# Substitutions in a minibinder against pantothenate kinase

The target is pantothenate kinase from Lactococcus lactis subsp. cremoris.

Target sequence: MNEFINFDEISRETWQNLYNTSIAPLTHDELESIRSLNDEISLQDVEDVYLPLIHLLRLYKKNLEDMSYSKGLFLQKIVKTPPLIIGISGSVAVGKSTTARLLQLLLSRAFPKLTVDLVTTDGFLYTTDDLKNMGILDRKGFPESYDMEKLTSFLYHVKNGERFEVPIYSHETYDILPNQSQIIDSPDILIVEGINVLQNPQNQLLYISDFYDFSIYVDADEKLIEKWYLERFDSLLKLAKYDQTNFYHQFTKMPEDKVLNLARETWARVNRVNLREYIEPTRNRAEIILHKAENHHIDKIYLKKF

Starting binder sequence: MLEFLKELKEEGFTPEQIYALYMNLFHNLSDSGSPEEIIRSQRRARDSGFYSKFLSDIEEILDS

Predicted complex (target, then binder):
Amino acid sequence: MNEFINFDEISRETWQNLYNTSIAPLTHDELESIRSLNDEISLQDVEDVYLPLIHLLRLYKKNLEDMSYSKGLFLQKIVKTPPLIIGISGSVAVGKSTTARLLQLLLSRAFPKLTVDLVTTDGFLYTTDDLKNMGILDRKGFPESYDMEKLTSFLYHVKNGERFEVPIYSHETYDILPNQSQIIDSPDILIVEGINVLQNPQNQLLYISDFYDFSIYVDADEKLIEKWYLERFDSLLKLAKYDQTNFYHQFTKMPEDKVLNLARETWARVNRVNLREYIEPTRNRAEIILHKAENHHIDKIYLKKF
Amino acid sequence: MLEFLKELKEEGFTPEQIYALYMNLFHNLSDSGSPEEIIRSQRRARDSGFYSKFLSDIEEILDS
Repeated sequence: MNEFINFDEISRETWQNLYNTSIAPLTHDELESIRSLNDEISLQDVEDVYLPLIHLLRLYKKNLEDMSYSKGLFLQKIVKTPPLIIGISGSVAVGKSTTARLLQLLLSRAFPKLTVDLVTTDGFLYTTDDLKNMGILDRKGFPESYDMEKLTSFLYHVKNGERFEVPIYSHETYDILPNQSQIIDSPDILIVEGINVLQNPQNQLLYISDFYDFSIYVDADEKLIEKWYLERFDSLLKLAKYDQTNFYHQFTKMPEDKVLNLARETWARVNRVNLREYIEPTRNRAEIILHKAENHHIDKIYLKKF
Repeated sequence: MLEFLKELKEEGFTPEQIYALYMNLFHNLSDSGSPEEIIRSQRRARDSGFYSKFLSDIEEILDS
């Protein structure tokens, strides 16, 4: 069966023409803000792909508000519209974090009076000590390394208008920061980004997928993902060559073909396994799939059928 | 993945090299940081002593 049977495949050319361009173009300051996020962001992608996506998200927000109002009429009570929760997942090294930050910026532009919060699922990793006690420290980044019950609880509380303290993962210490949290308190829109956003853990009383009002999967062919991984690794080596205190410096002293083979084997044994077994199988659960081609160019969109 | 890390140890890679490879895998998985940011982050981790804690944890796994 075709994995995308429940999707409309939309070329970039068709997609970009779905948006009414009579709305004001991006200002110079807005363009500079976007470029400060990541210099790999194509401003043409913003205009052609992301602005039409923002328009679609306006429709989802309106629908959520209308349904909340209608449900209140049926129940004969005032019902507060819950936050619009947007899940962003994606393949390894495709820029899903940058996509999430870009979406937050663009949604804040579209809804200047609303609060748009962004949370990563990295904060729901078990601590290093927990992973050691569970015997799975070497499985960090795989599904079992995340406290999915806590993630589900977070989403439940947010939908109920309740404050939640999201743990913070530090890429400096490679662990959950003790005694620090990101406070999420009644946002109008919440973006949740991570490789596992679309995963449904076994034996849960609540299905995590029930909480996302919209979901995005950032996709690319596995060959491109491997290429981008190797390019990033090579960039790290070039920077480390002139920094004898850096962890990667020792690799710059090895024969180039040995380092390349090491990088390929590392990718294949760890990240490719996670991608094939746990991340990519969730792709068809997304409402929209943004497909990236060479140079991170988004060439087509898969939109789930109504 | 434990088997792969042990193979690297048997091939003569140091715990520091194995740590760097392991953390690079997570940076790619989470899309966290440019190469420049990763290099700066690892230097700060080394200077603060957190590098030594995680390295000890990796060595413990490799010896299990």

All structures here are models, and every binding outcome is predicted from them rather than measured.

## 1. Q17M

What happens when Gln17, which rests against the target's Gln250 and Phe251 from the binder's second helix, becomes methionine?

Result: Predicted affinity increases, and this candidate becomes the working design. Met17 keeps both neighbors, and its nonpolar side chain probably suits the phenylalanine ring better than an amide does.

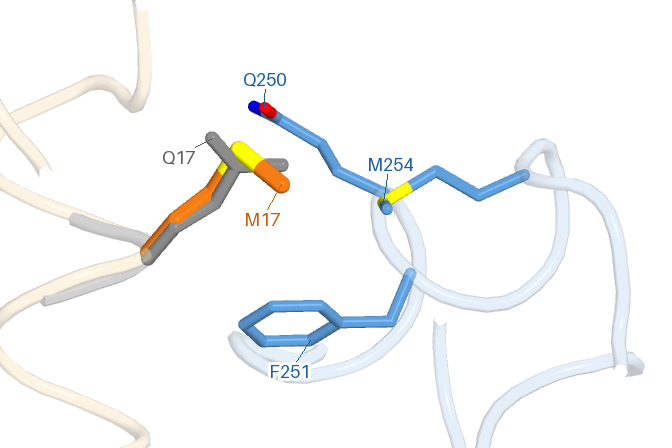
Q17M beside Gln250, Phe251 and Met254, with the old side chain gray, the new one orange and target residues blue. Here and below, any dashes link polar atoms that lie close in one sampled model; the text follows the consensus of the predictions, so the two can differ.

## 2. A45S

Ala45, in the binder's third helix, only grazes the target's Glu172. What does a hydroxyl do here?

Result: The candidate ranks about level, so Ala45 stays. Serine hydrogen-bonds to the Glu172 backbone, but binder Asn24 loses a bond to the target's Tyr229, perhaps canceling the gain.

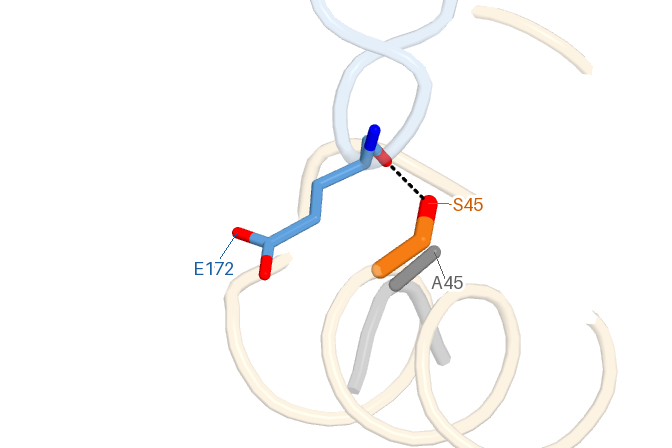
A45S beside the target's Glu172.

## 3. H27D and N28A

In the second helix, binder His27 touches the target's His171 and hydrogen-bonds to Tyr174. Binder Asn28 meets the target's Tyr229 and bonds to Asn271 and the Ala93 backbone. How do aspartate and alanine compare?

Result: The pair is computed to be favorable and is carried forward. Asp27 hydrogen-bonds to both His171 and Tyr174, while Ala28 gives up Asn271 but keeps its other contacts. A carboxylate may suit those donors well, though neither substitution is tested alone.

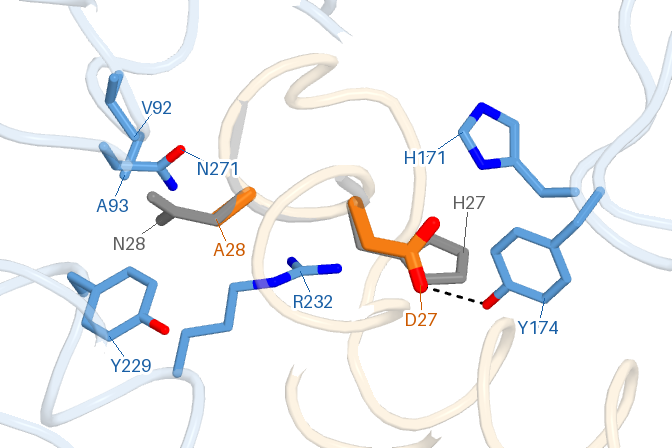
H27D and N28A among the target's Ala93, His171, Tyr174, Tyr229 and Asn271.

## 4. L25A

Binder Leu25 lies against the target's Thr266, Val270 and Asn271. What follows from trimming it to alanine?

Result: The predicted effect is negative, and leucine remains. Ala25 retains Val270 and a backbone bond to Asn271 but no longer reaches Thr266, probably leaving the space underfilled.

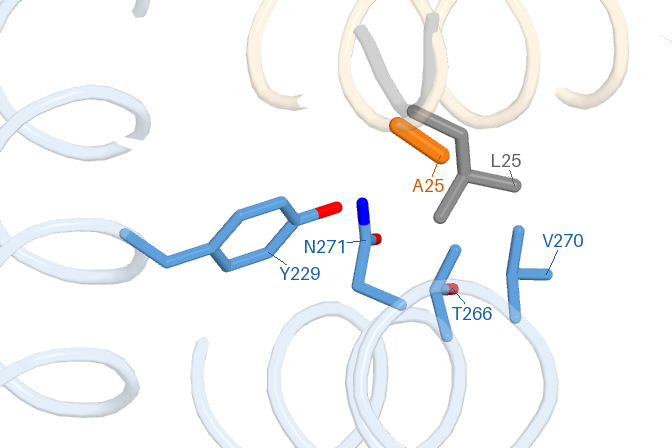
L25A near the target's Thr266, Val270 and Asn271.

## 5. R44K

Arg44, in the binder's third helix, forms a salt bridge with the target's Glu172. How does lysine fare?

Result: This candidate ranks lower and is set aside. Lys44 touches Glu172 without forming the bridge, and binder Phe54 loses its target contacts. Arginine's reach and broad charged group seem to matter beyond charge alone.

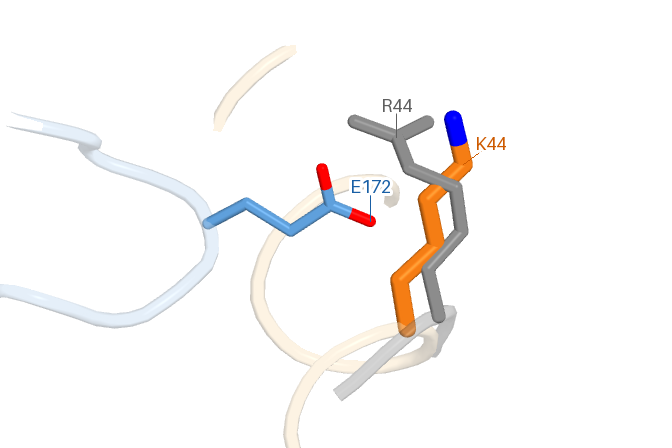
R44K beside the target's Glu172.

## 6. M17T and Q42N

Binder Met17 contacts the target's Gln250 and Phe251, while binder Gln42 hydrogen-bonds to the target's Asn246 and touches Tyr248. What if both are shortened?

Result: Predicted affinity decreases sharply, so neither is kept. Thr17 bonds to Gln250 but offers Phe251 less nonpolar surface. Asn42 exchanges its partners for Phe247. Either loss of reach could be responsible.

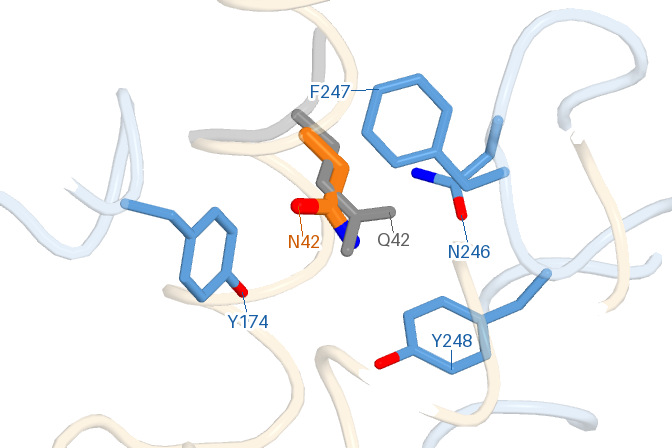
Q42N near the target's Asn246, Phe247 and Tyr248.

## 7. L21M and F54I

Binder Leu21 nestles among the target's Phe233, Phe251 and Leu262. Phe54, in the binder's fourth helix, meets the target's Thr173, Tyr174 and Phe247. What do other hydrophobic shapes do?

Result: The combination is computed to be unfavorable and is dropped. Met21 adds Thr266 to its neighbors, but Ile54 keeps only Tyr174. Losing the ring may cost more than methionine adds, though the effects are not separated.

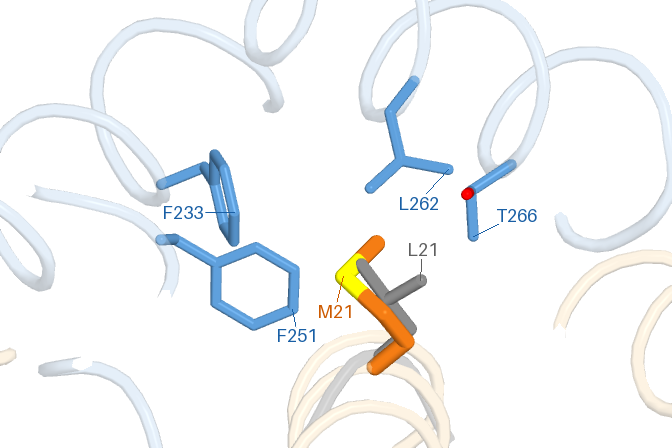
L21M among the target's Phe233, Phe251, Leu262 and Thr266.

## 8. F13E and I38L

Phe13, in a binder loop, leans on the target's Met254 and Leu262, and binder Ile38 touches the target's Leu236. How do glutamate and leucine perform?

Result: The candidate ranks far lower, leaving the working design unchanged. Leu38 still meets Leu236, whereas Glu13 only brushes Met254, Lys258 and Leu262. A charge on this largely nonpolar patch is the likelier cause, although I38L may contribute.

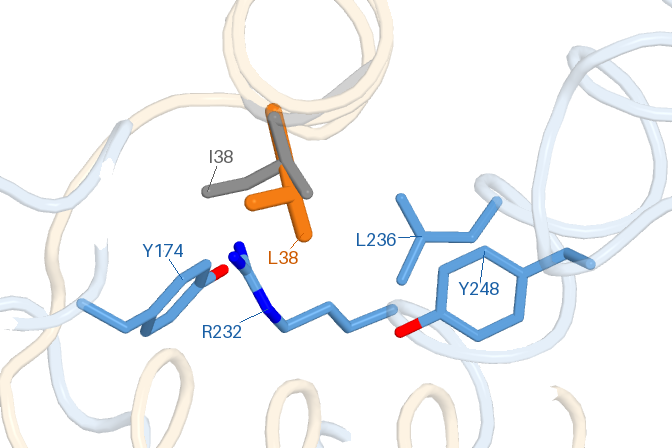
I38L near the target's Arg232, Leu236 and Tyr248.

## 9. Y22I and R44Y

Binder Tyr22 hydrogen-bonds to the backbone of the target's Leu137 and touches Lys140, while binder Arg44 pairs with the target's Glu172. What comes of replacing both?

Result: The predicted effect is strongly negative, and both are discarded. Ile22 has no lasting target contact. Tyr44 lies against Glu172 and Thr173 but, like lysine, makes no salt bridge. Both lost polar links plausibly matter.

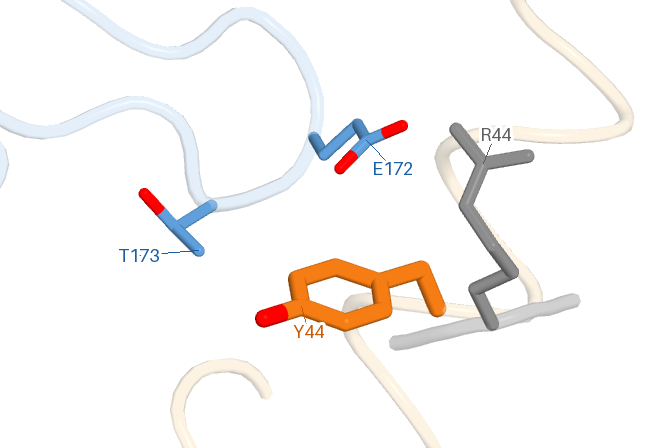
R44Y beside the target's Glu172 and Thr173.

## 10. L29G and E36V

Late in the second helix, binder Leu29 contacts the target's Gly141 and Ile195, and its backbone bonds to Lys96. Binder Glu36 touches the target's Leu239. What happens with glycine and valine?

Result: Predicted affinity decreases greatly, and the pair is not adopted. Val36 still meets Leu239, but Gly29 keeps only the backbone bond. Glycine probably leaves a cavity and may loosen the helix.

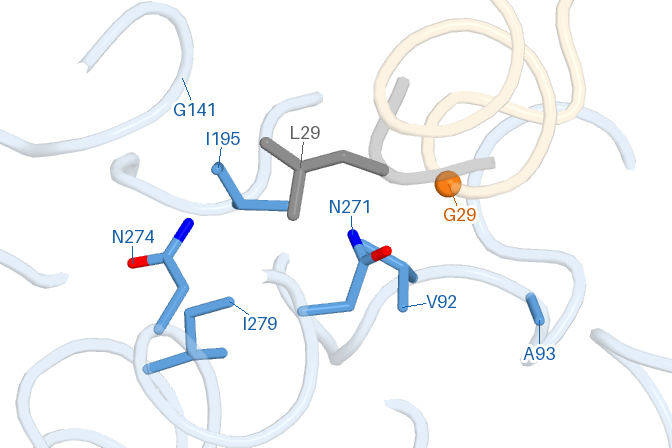
L29G near the target's Gly141 and Ile195.

## 11. L29G and E36D

What if binder Leu29, beside the target's Gly141 and Ile195, again becomes glycine, while binder Glu36, beside the target's Leu239, becomes aspartate?

Result: This too is computed to be highly unfavorable and is dropped. Asp36 retains the charge and the Leu239 contact, while Gly29 again loses its side-chain contacts. The shared L29G is the likely cause, though it is never tested alone.

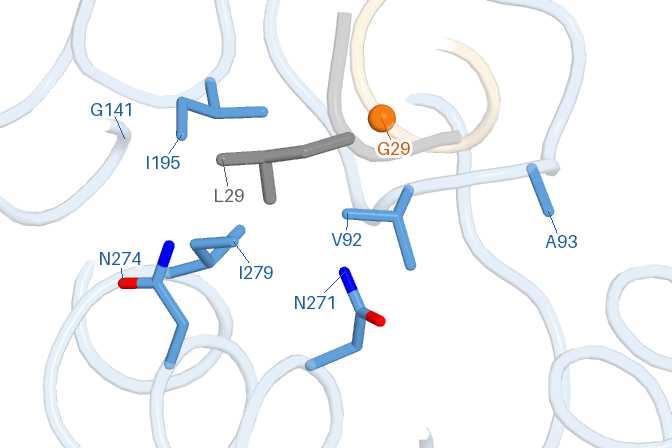
L29G with the target's Gly141, Ile195 and Asn274.

## 12. F4D and S32T

Phe4, in the binder's first helix, covers the target's Glu265, Thr266 and Arg269. Ser32, in a binder loop, hydrogen-bonds to the target's His171. How do aspartate and threonine compare?

Result: The predicted effect is neutral, so the working design stands. Asp4 leaves that patch and sits near the target's like-charged Asp138. Thr32 touches His171 and makes a backbone bond to Arg232. These contacts do not clearly explain the tie.

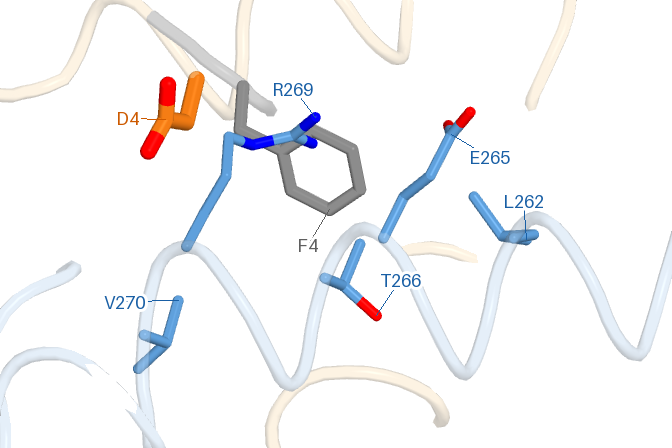
F4D near the target's Glu265, Thr266 and Arg269.

## 13. G33L and S41A

Gly33, in a binder loop, makes a backbone bond to the target's Arg232, and binder Ser41 touches the target's Glu172. What do leucine and alanine bring?

Result: The candidate ranks higher and becomes the working design. Leu33 keeps the bond and now rests against the target's His171, while Ala41 still meets Glu172. Binder Asn24 also gains a bond to Arg232. Added nonpolar contact and alanine's helix preference could each help.

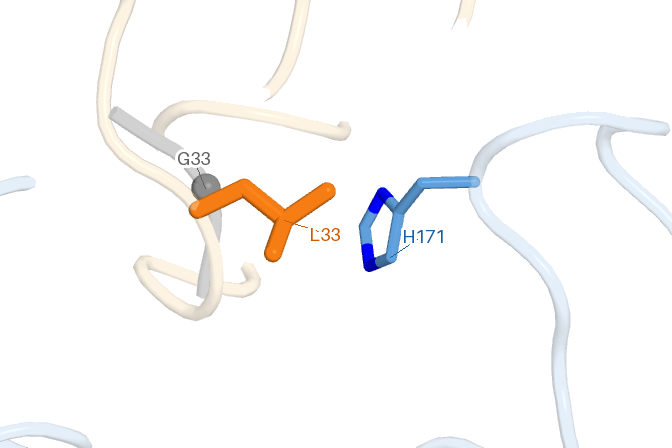
G33L beside the target's His171.

## 14. N24M and A28D

Binder Asn24 hydrogen-bonds to the target's Tyr229 and Arg232 and touches Leu236 and Tyr248. Binder Ala28 meets the target's Tyr229 and the Ala93 backbone. What follows with methionine and aspartate?

Result: Predicted affinity decreases steeply, and neither is retained. Met24 adds contact with Phe233 but forfeits the side-chain hydrogen bonds. Asp28 gains a salt bridge to Arg232 and a bond to Asn271, yet loses Ala93. Those losses, or the cost of burying a charge, may outweigh the gains.

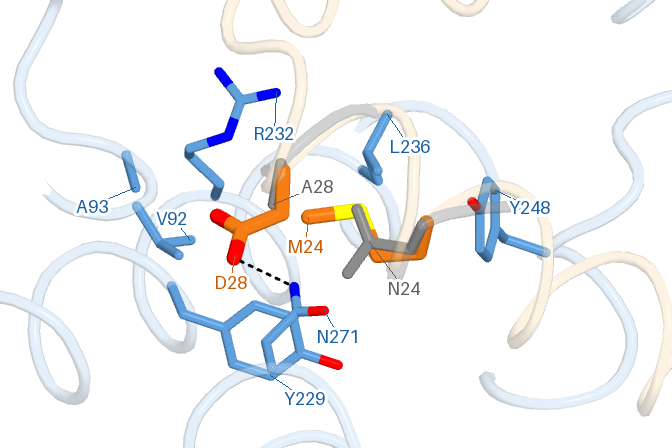
N24M and A28D among the target's Ala93, Tyr229, Arg232, Tyr248 and Asn271.

## 15. M23F

Binder Met23, in the second helix, touches the target's Tyr174 and Phe247. How does an aromatic ring fare?

Result: The candidate ranks much lower, so methionine stays. Phe23 leaves both partners for the target's Leu137 and Asp138, suggesting that the rigid ring cannot fit where flexible methionine does.

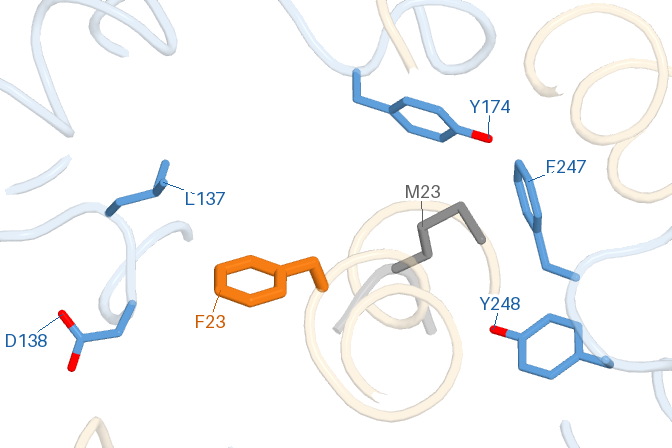
M23F with the target's Leu137, Asp138, Tyr174 and Phe247.

## The final design

The best design combines Q17M, H27D, N28A, G33L and S41A. It ranks far higher than the start, and its interface is modeled with confidence.

Final binder sequence: MLEFLKELKEEGFTPEMIYALYMNLFDALSDSLSPEEIIRAQRRARDSGFYSKFLSDIEEILDS

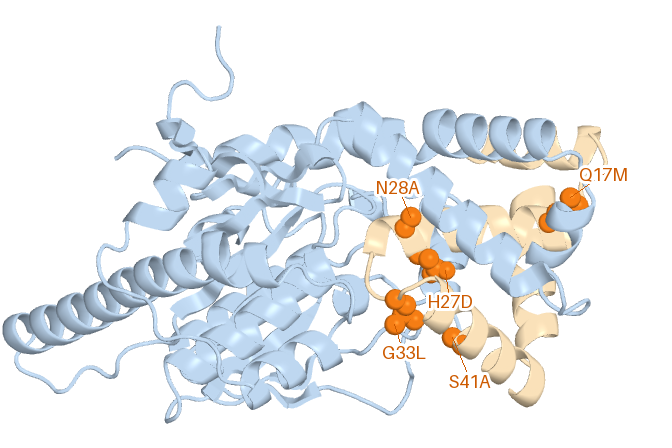
The final complex, with the target pale blue, the binder pale orange and side chains that differ from the start as orange spheres.

## What does this target want from a binder?

The predictions favor a well-fitted second helix with nonpolar side chains: binder Met17 against the target's Phe251, Met23 against Tyr174 and Phe247, and Leu25 against Thr266 and Val270. They also favor binder Arg44 paired with the target's Glu172.

Paired substitutions give less certain support for hydrophobic binder residues at 13, 21, 29, 33 and 54, and for alanine at 28 and 41. They likewise point to hydrogen-bonding side chains: binder Tyr22 for the target's Leu137 backbone, Asn24 for Tyr229 and Arg232, Asp27 for His171 and Tyr174, and Gln42 for Asn246.

The models argue against shrinking Leu25 or Leu29, placing a ring at 23, giving up the Arg44 salt bridge and, more tentatively, adding negative charge at 13 or 28. A new hydrogen bond or salt bridge does not by itself ensure higher predicted affinity.